# A nanobody against a GST N-terminal domain-containing protein

The target, a GST N-terminal domain-containing protein: MLELYHFESCPYCQKVRNKLEELDVSYVSHPSLQGSRNRERAKKLTAEVQFPLLVDTDRNVVMIESDDICKYLEEHYGKRKS

The starting nanobody, numbered sequentially along the chain: QVQLVESGGGLVQAGGSLRLSCAASGRTSSISDMGWFRQAPGKEREIVGAIRWRVGRTYYADSVRGRVTISRDYAQNTVYLQMNSLKPEDTAVYYCAATSIIQLTDDIEKWIFMYWGQGTQVTVSS

Computed backbone of the complex, before any changes:
Amino acid sequence: MLELYHFESCPYCQKVRNKLEELDVSYVSHPSLQGSRNRERAKKLTAEVQFPLLVDTDRNVVMIESDDICKYLEEHYGKRKS
Amino acid sequence: QVQLVESGGGLVQAGGSLRLSCAASGRTSSISDMGWFRQAPGKEREIVGAIRWRVGRTYYADSVRGRVTISRDYAQNTVYLQMNSLKPEDTAVYYCAATSIIQLTDDIEKWIFMYWGQGTQVTVSS
């Protein structure tokens, strides 16, 4: 299960959302505006809180940095042909 | 993102020792873990060991346990692999790897690395 901590006005979050759309990948959205419960949850997932934040529960990983998230999504959720 | 450059490979006699180095550059503040892998001709790449970058905890594959040590220079973004009691079976290309992914398991066989060096050849003569 992919889970994305993000907020609408965040340009780096938009980069990840665009990648998920491009790859046709479903995910759980956690809107994380300042002051929200989801932002407080994100703070418990990593010492360095940054958005977007992706959780992959199937692989037991958490990641930040939009470019890294996009690289991860392409490699592990990209097209099945190899 | 992150660039990795290995050094220290070469030819060594069986029973000898060798120290590999890997310098990271670029967006190094995002590194959560670093690791060493190797690939012998005709074999699949295998993990040798890894280090949780910020705390310095090290992990080793069973095949090399007791013969290798991973250490780091956190300030210079450099990881080292000290290999002792080398055998011809240790002959391989050794790769440095890094990731910004936070690994929630201590089973290093399942760790996911995103950045790779070009590799350095280690040859152990009998």

All structures and outcomes described here were predicted rather than measured, and real binding may differ.

## The contacts around target E65 and D68

The binder with Y115F was expected to bind the target about as avidly as the starting design. In CDR3, Y115 had formed a hydrogen bond to target D68 and rested against target K71, both in a helix. Phenylalanine kept the packing but had no hydroxyl for the bond. Binder L104 also lost its backbone bond to target N60 and its contact with target V61. These losses carried no evident cost, and the starting sequence remained the working design.

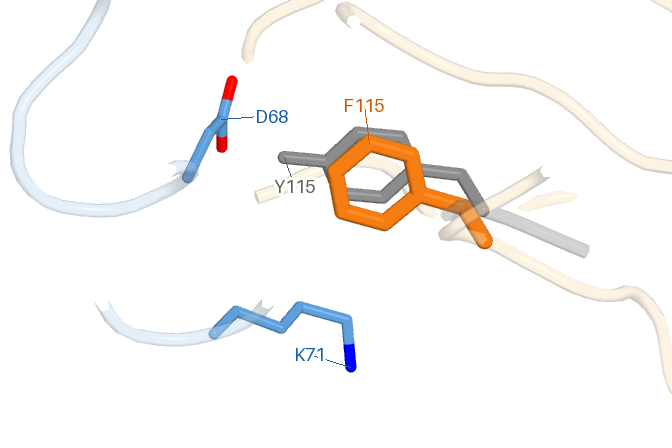
Y115F beside target D68 and K71, with the old side chain in gray, the new one in orange and target residues in blue. Here and below, any dashes link polar atoms that lie close in one sampled model; only those that persist from model to model count as bonds in the text.

When binding was assessed for S30R+S100Y+Y115F, this mutant too was predicted to bind about as strongly as the working design. In CDR1, S30 had only grazed target E65 and D68, whereas arginine lay against E65 and formed a salt bridge with D68. In CDR3, both Y100 and F115 lacked the earlier hydrogen bonds to D68, and F115 kept no steady contact. Elsewhere, binder T105 met target N60, while binder R54 and M114 parted from target E48 and K71, respectively. Gains and losses may have cancelled, and the combination was not kept.

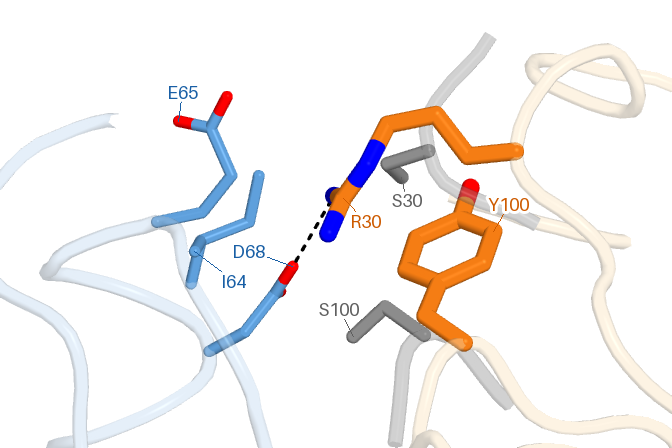
S30R and S100Y with target I64, E65 and D68.

## Binder position 112, near target R59 and H76

The model suggested that I112D hindered recognition of the target. This CDR3 isoleucine had rested against target R59 and H76. Aspartate might seem a natural partner for those residues, but it removes nonpolar surface and is costly to withdraw from water. That explanation remained an inference, because the mutant could not be placed reliably on the target.

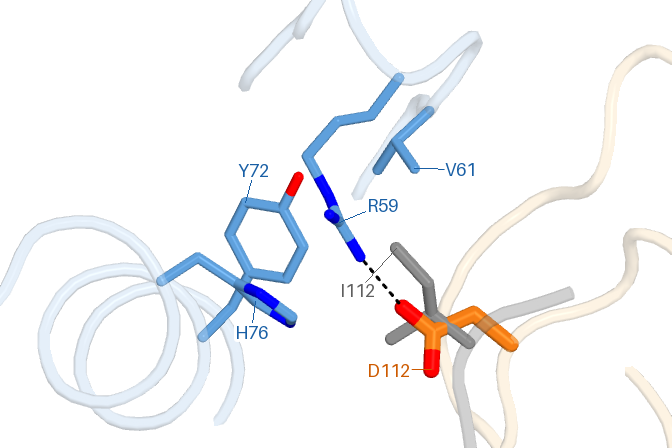
I112D among target R59, V61, Y72 and H76.

I112Y seemed to hurt predicted binding severely. Again no dependable arrangement emerged to compare with isoleucine's contacts at target R59 and H76. Tyrosine offers ample surface for packing, so the two replacements together suggested a site sensitive to shape as well as polarity. I112 was retained.

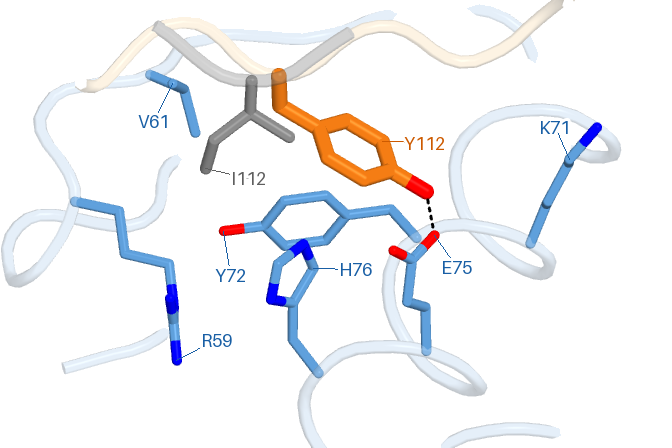
I112Y with target R59, V61, K71, Y72, E75 and H76.

## The acidic patch and the neighbouring strand

Following R27G+S100T+I102L, the binder was predicted to bind far more weakly than the working design. R27 in CDR1 had formed a salt bridge with target E65, and binder S100 a hydrogen bond with target D68. In CDR3, I102 had held target V62 through both backbone pairing and side-chain packing. Glycine cannot form that salt bridge, and leucine favors an extended backbone less than isoleucine does. With no reliable complex, however, the blame could not be assigned, and all three replacements were dropped.

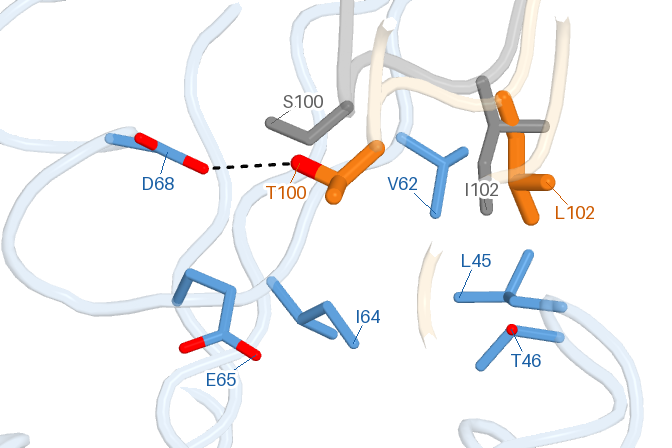
I102L and S100T with target L45, T46, V62, I64, E65 and D68.

The S30R mutant was judged by the model likely to bind more avidly than the working design. Where serine had scarcely reached target E65 and D68, arginine lay along E65 and formed salt bridges with both. A longer side chain able to donate hydrogen bonds apparently suited this acidic patch, even though binder R54 lost its salt bridge to target E48. S30R entered the working design.

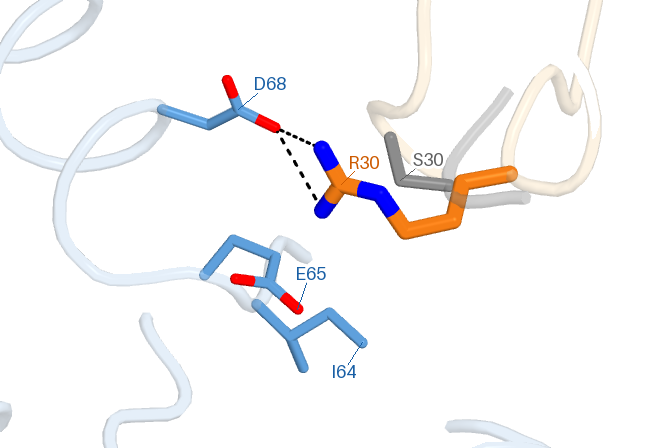
S30R beside target I64, E65 and D68.

The binder with I102H was expected to bind less avidly than this new working design. Isoleucine now touched target T46 as well as V62. Histidine preserved the backbone bond and packing with V62 but lost T46, while binder M114 gained a contact with target M63. Since the backbone pairing survived, the cost probably lay in putting a polar ring where an aliphatic side chain had fitted. I102 stayed.

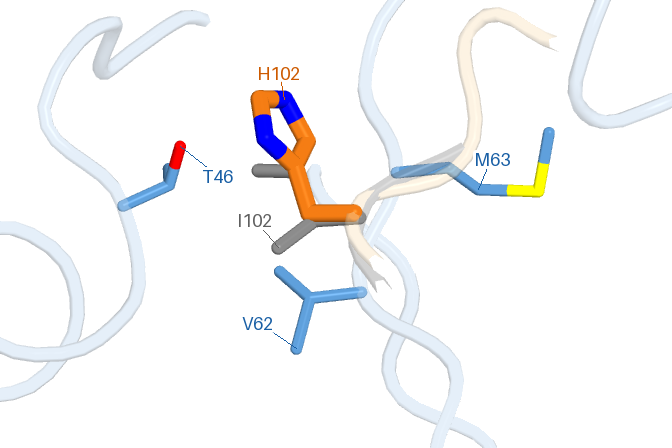
I102H with target T46, V62 and M63.

For S100D+I102F+Q103T, computed binding was far weaker than for the working design. Aspartate put a negative charge where S100 had bonded to the acidic target D68, and phenylalanine added bulk where I102 had met target T46 and V62. Q103, also in CDR3, had only brushed target N60 and V61. Repulsion and crowding were both plausible, but the mutant's placement was too uncertain to show either, and it was set aside.

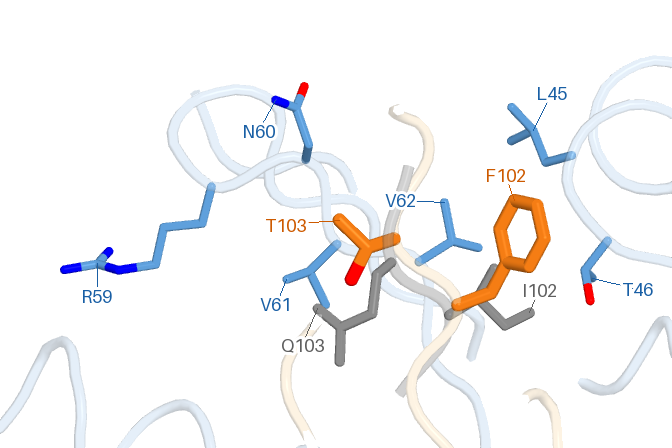
I102F and Q103T with target L45, T46, R59, N60, V61 and V62.

The model suggested that S100G hindered recognition. Glycine lost serine's hydrogen bond to target D68 and made no lasting contact of its own. A new backbone hydrogen bond from binder M114 to target K71 evidently did not compensate. The missing hydroxyl, a more flexible loop or both could have been responsible, and serine was kept.

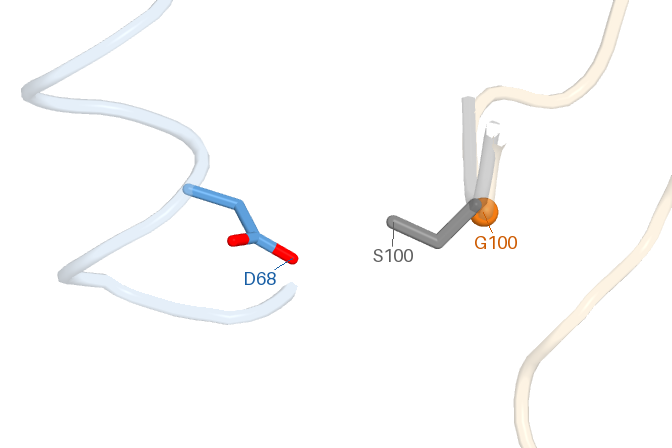
S100G opposite target D68.

## The helical face and the margins of the interface

M114L seemed to help predicted binding greatly. This CDR3 methionine had lain against target D68 and K71, and leucine kept both contacts while also reaching target Y72. Its branched, less flexible side chain probably fitted the helix surface more closely, with less freedom to lose on binding. M114L joined S30R in the working design.

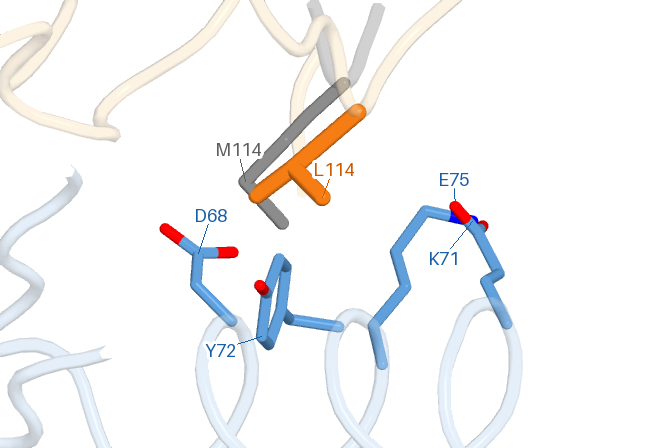
M114L against target D68, K71, Y72 and E75.

Following D33R, modelled binding became far weaker. Neither residue at this CDR1 position touched the target steadily, so the effect appeared indirect. Binder L104 lost its packing against target N60 and V62, although binder R27 gained a salt bridge with target D67 and binder Q103 met target V61. The contacts did not reveal how the replacement caused these shifts, and D33 was retained.

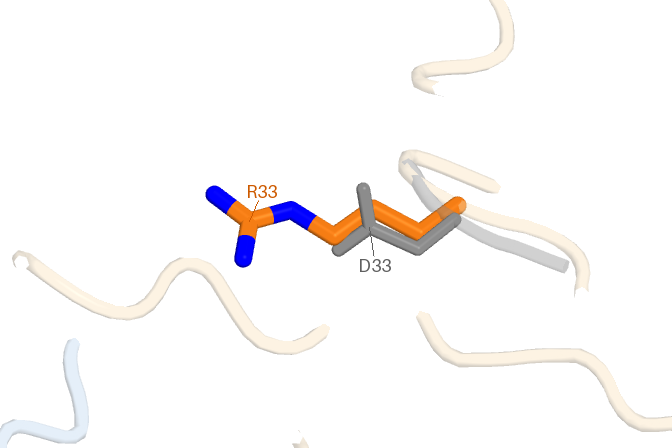
D33R, with no target residue near enough to be drawn.

The L104F+I112V+F113D mutant was predicted to bind far less avidly than the working design. Of these CDR3 residues, L104 had paired its backbone with target N60 and leaned on N60 and V62. I112 had lain against target R59, Y72 and H76, and F113 had just reached target E75. The replacements resized the aliphatic side chains and put an acid near E75, but no trustworthy complex emerged and their effects could not be separated. None was carried forward.

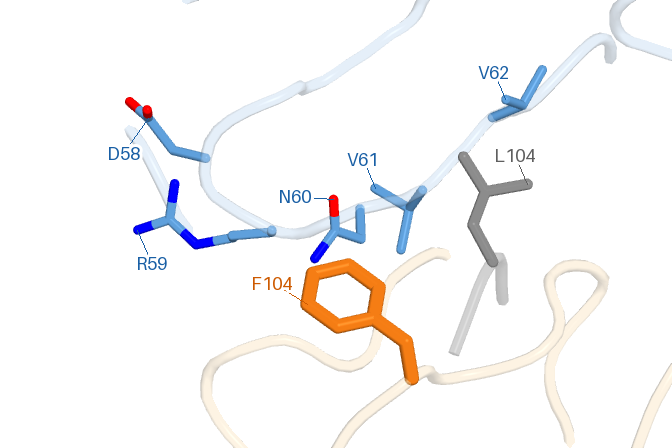
L104F, laid onto the earlier design's pose, with target D58, R59, N60, V61 and V62.

## Binder positions 30, 100 and 114 and their target neighbours

The binder with R30N was expected to bind about as avidly as the working design. By this stage, R30 formed salt bridges with target E48 and E65, lay against E65 and made a hydrogen bond to target Q50. Asparagine offered only a hydrogen bond to E65. A polar contact with that glutamate, which serine had hardly reached, may therefore have mattered more than positive charge. R30 remained in place.

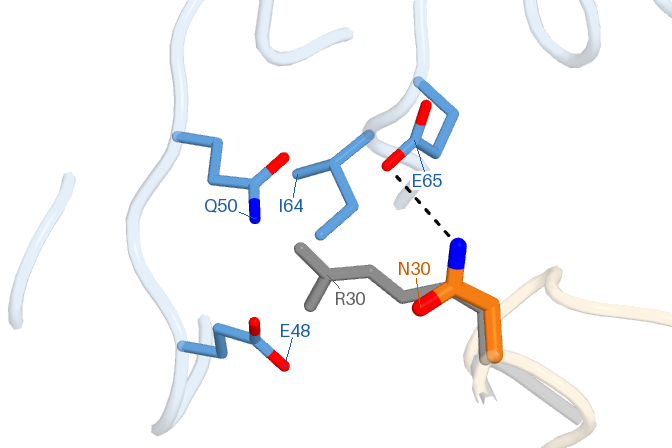
R30N with target E48, Q50, I64 and E65.

When L114I was assessed, its predicted binding was far weaker than that of the working design. Isoleucine still met target D68 and K71 but lost Y72, the contact leucine had gained over methionine. The two isomers are similarly hydrophobic, which pointed to shape: branching next to the backbone probably left isoleucine unable to span the same surface. Leucine was kept.

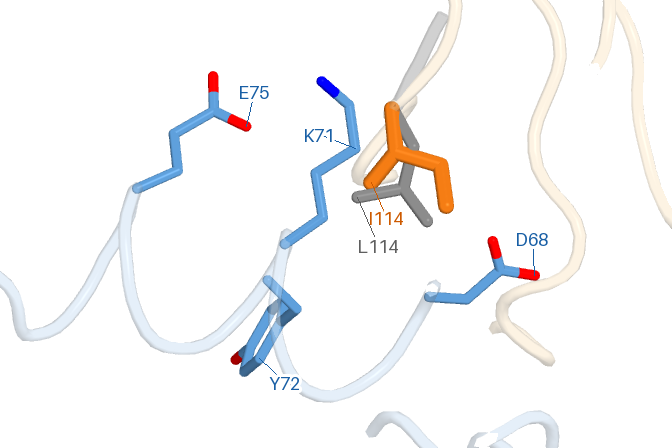
L114I against target D68, K71, Y72 and E75.

The model suggested that R27K+S100R+Q103N enhanced recognition of the target. At binder position 100, arginine exchanged serine's hydrogen bond for a salt bridge with target D68 and lay against both E65 and D68, while binder R30 stopped packing against E65. Binder position 27 moved from grazing target E65 to grazing D67, and position 103 stayed at the fringe of target N60 and V61. The contacts made R100 the likeliest contributor, but it was never tested alone. All three replacements entered the working design.

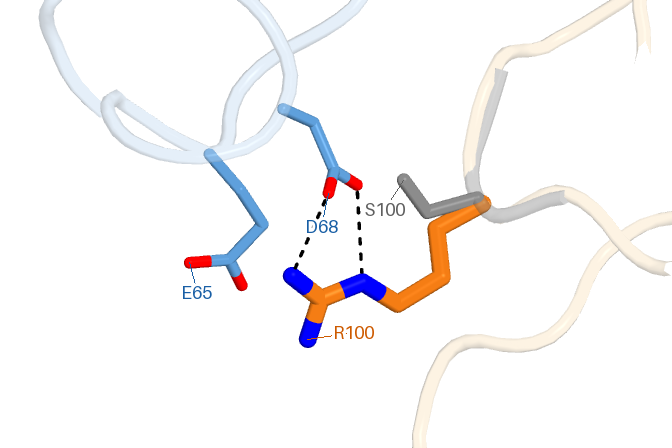
S100R with target E65 and D68.

L114F seemed to hurt predicted binding severely. Phenylalanine lay against target K71 and Y72 and added a backbone hydrogen bond to K71, but it lost target D68, and binder R100 no longer rested on target E65. Reaching Y72 was thus not sufficient, and the larger ring may have displaced neighbouring parts of CDR3. Leucine again stayed.

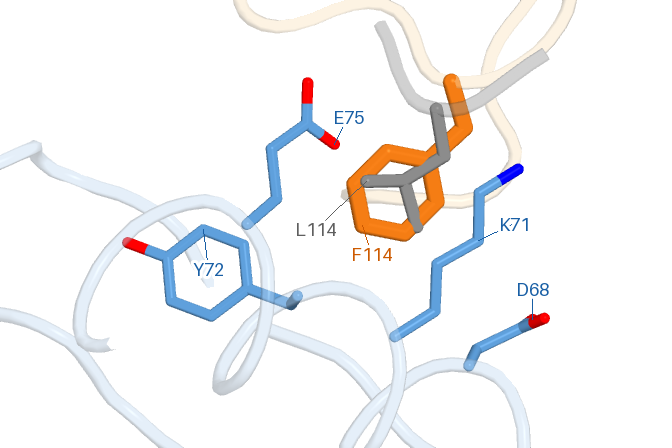
L114F against target D68, K71, Y72 and E75.

## The interface as a whole

The best design carried R27K+S30R+S100R+Q103N+M114L and was predicted to bind far better than the starting nanobody, through a confidently modelled interface.

Its sequence: QVQLVESGGGLVQAGGSLRLSCAASGKTSRISDMGWFRQAPGKEREIVGAIRWRVGRTYYADSVRGRVTISRDYAQNTVYLQMNSLKPEDTAVYYCAATRIINLTDDIEKWIFLYWGQGTQVTVSS

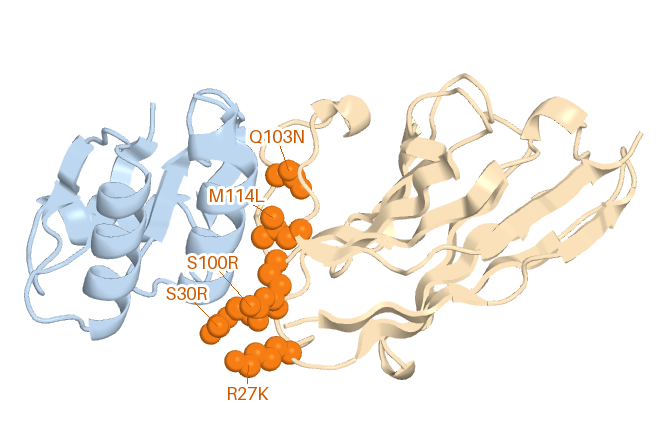
The whole final complex, with the target in pale blue, the binder in pale orange and the side chains that differ from the start as orange spheres.

The predictions favored a binder whose CDR3 covered both the target's strand at N60 to M63 and its helix at D68 to H76. Along the strand, binder I102 and L104 paired their backbones with target V62 and N60 and added aliphatic packing. Binder I101, never varied, lay against target V61, M63 and Y72, and binder I112 against V61, Y72 and H76. Leucine was strongly preferred at binder position 114, where it alone among the residues tried touched target D68, K71 and Y72 together.

At the target's acidic patch, the predictions favored hydrogen-bond donors with enough reach: arginine or asparagine at binder position 30, facing E65, and probably arginine at position 100, facing D68. At binder position 115, tyrosine and phenylalanine served about equally. The choices to avoid, on these predictions, were aspartate or tyrosine at binder position 112, histidine at 102, glycine at 100, arginine at 33, and isoleucine or phenylalanine at 114. Overall, the modelled target tolerated some variety in its polar partners but favored closely fitting aliphatic side chains against its strand and helix.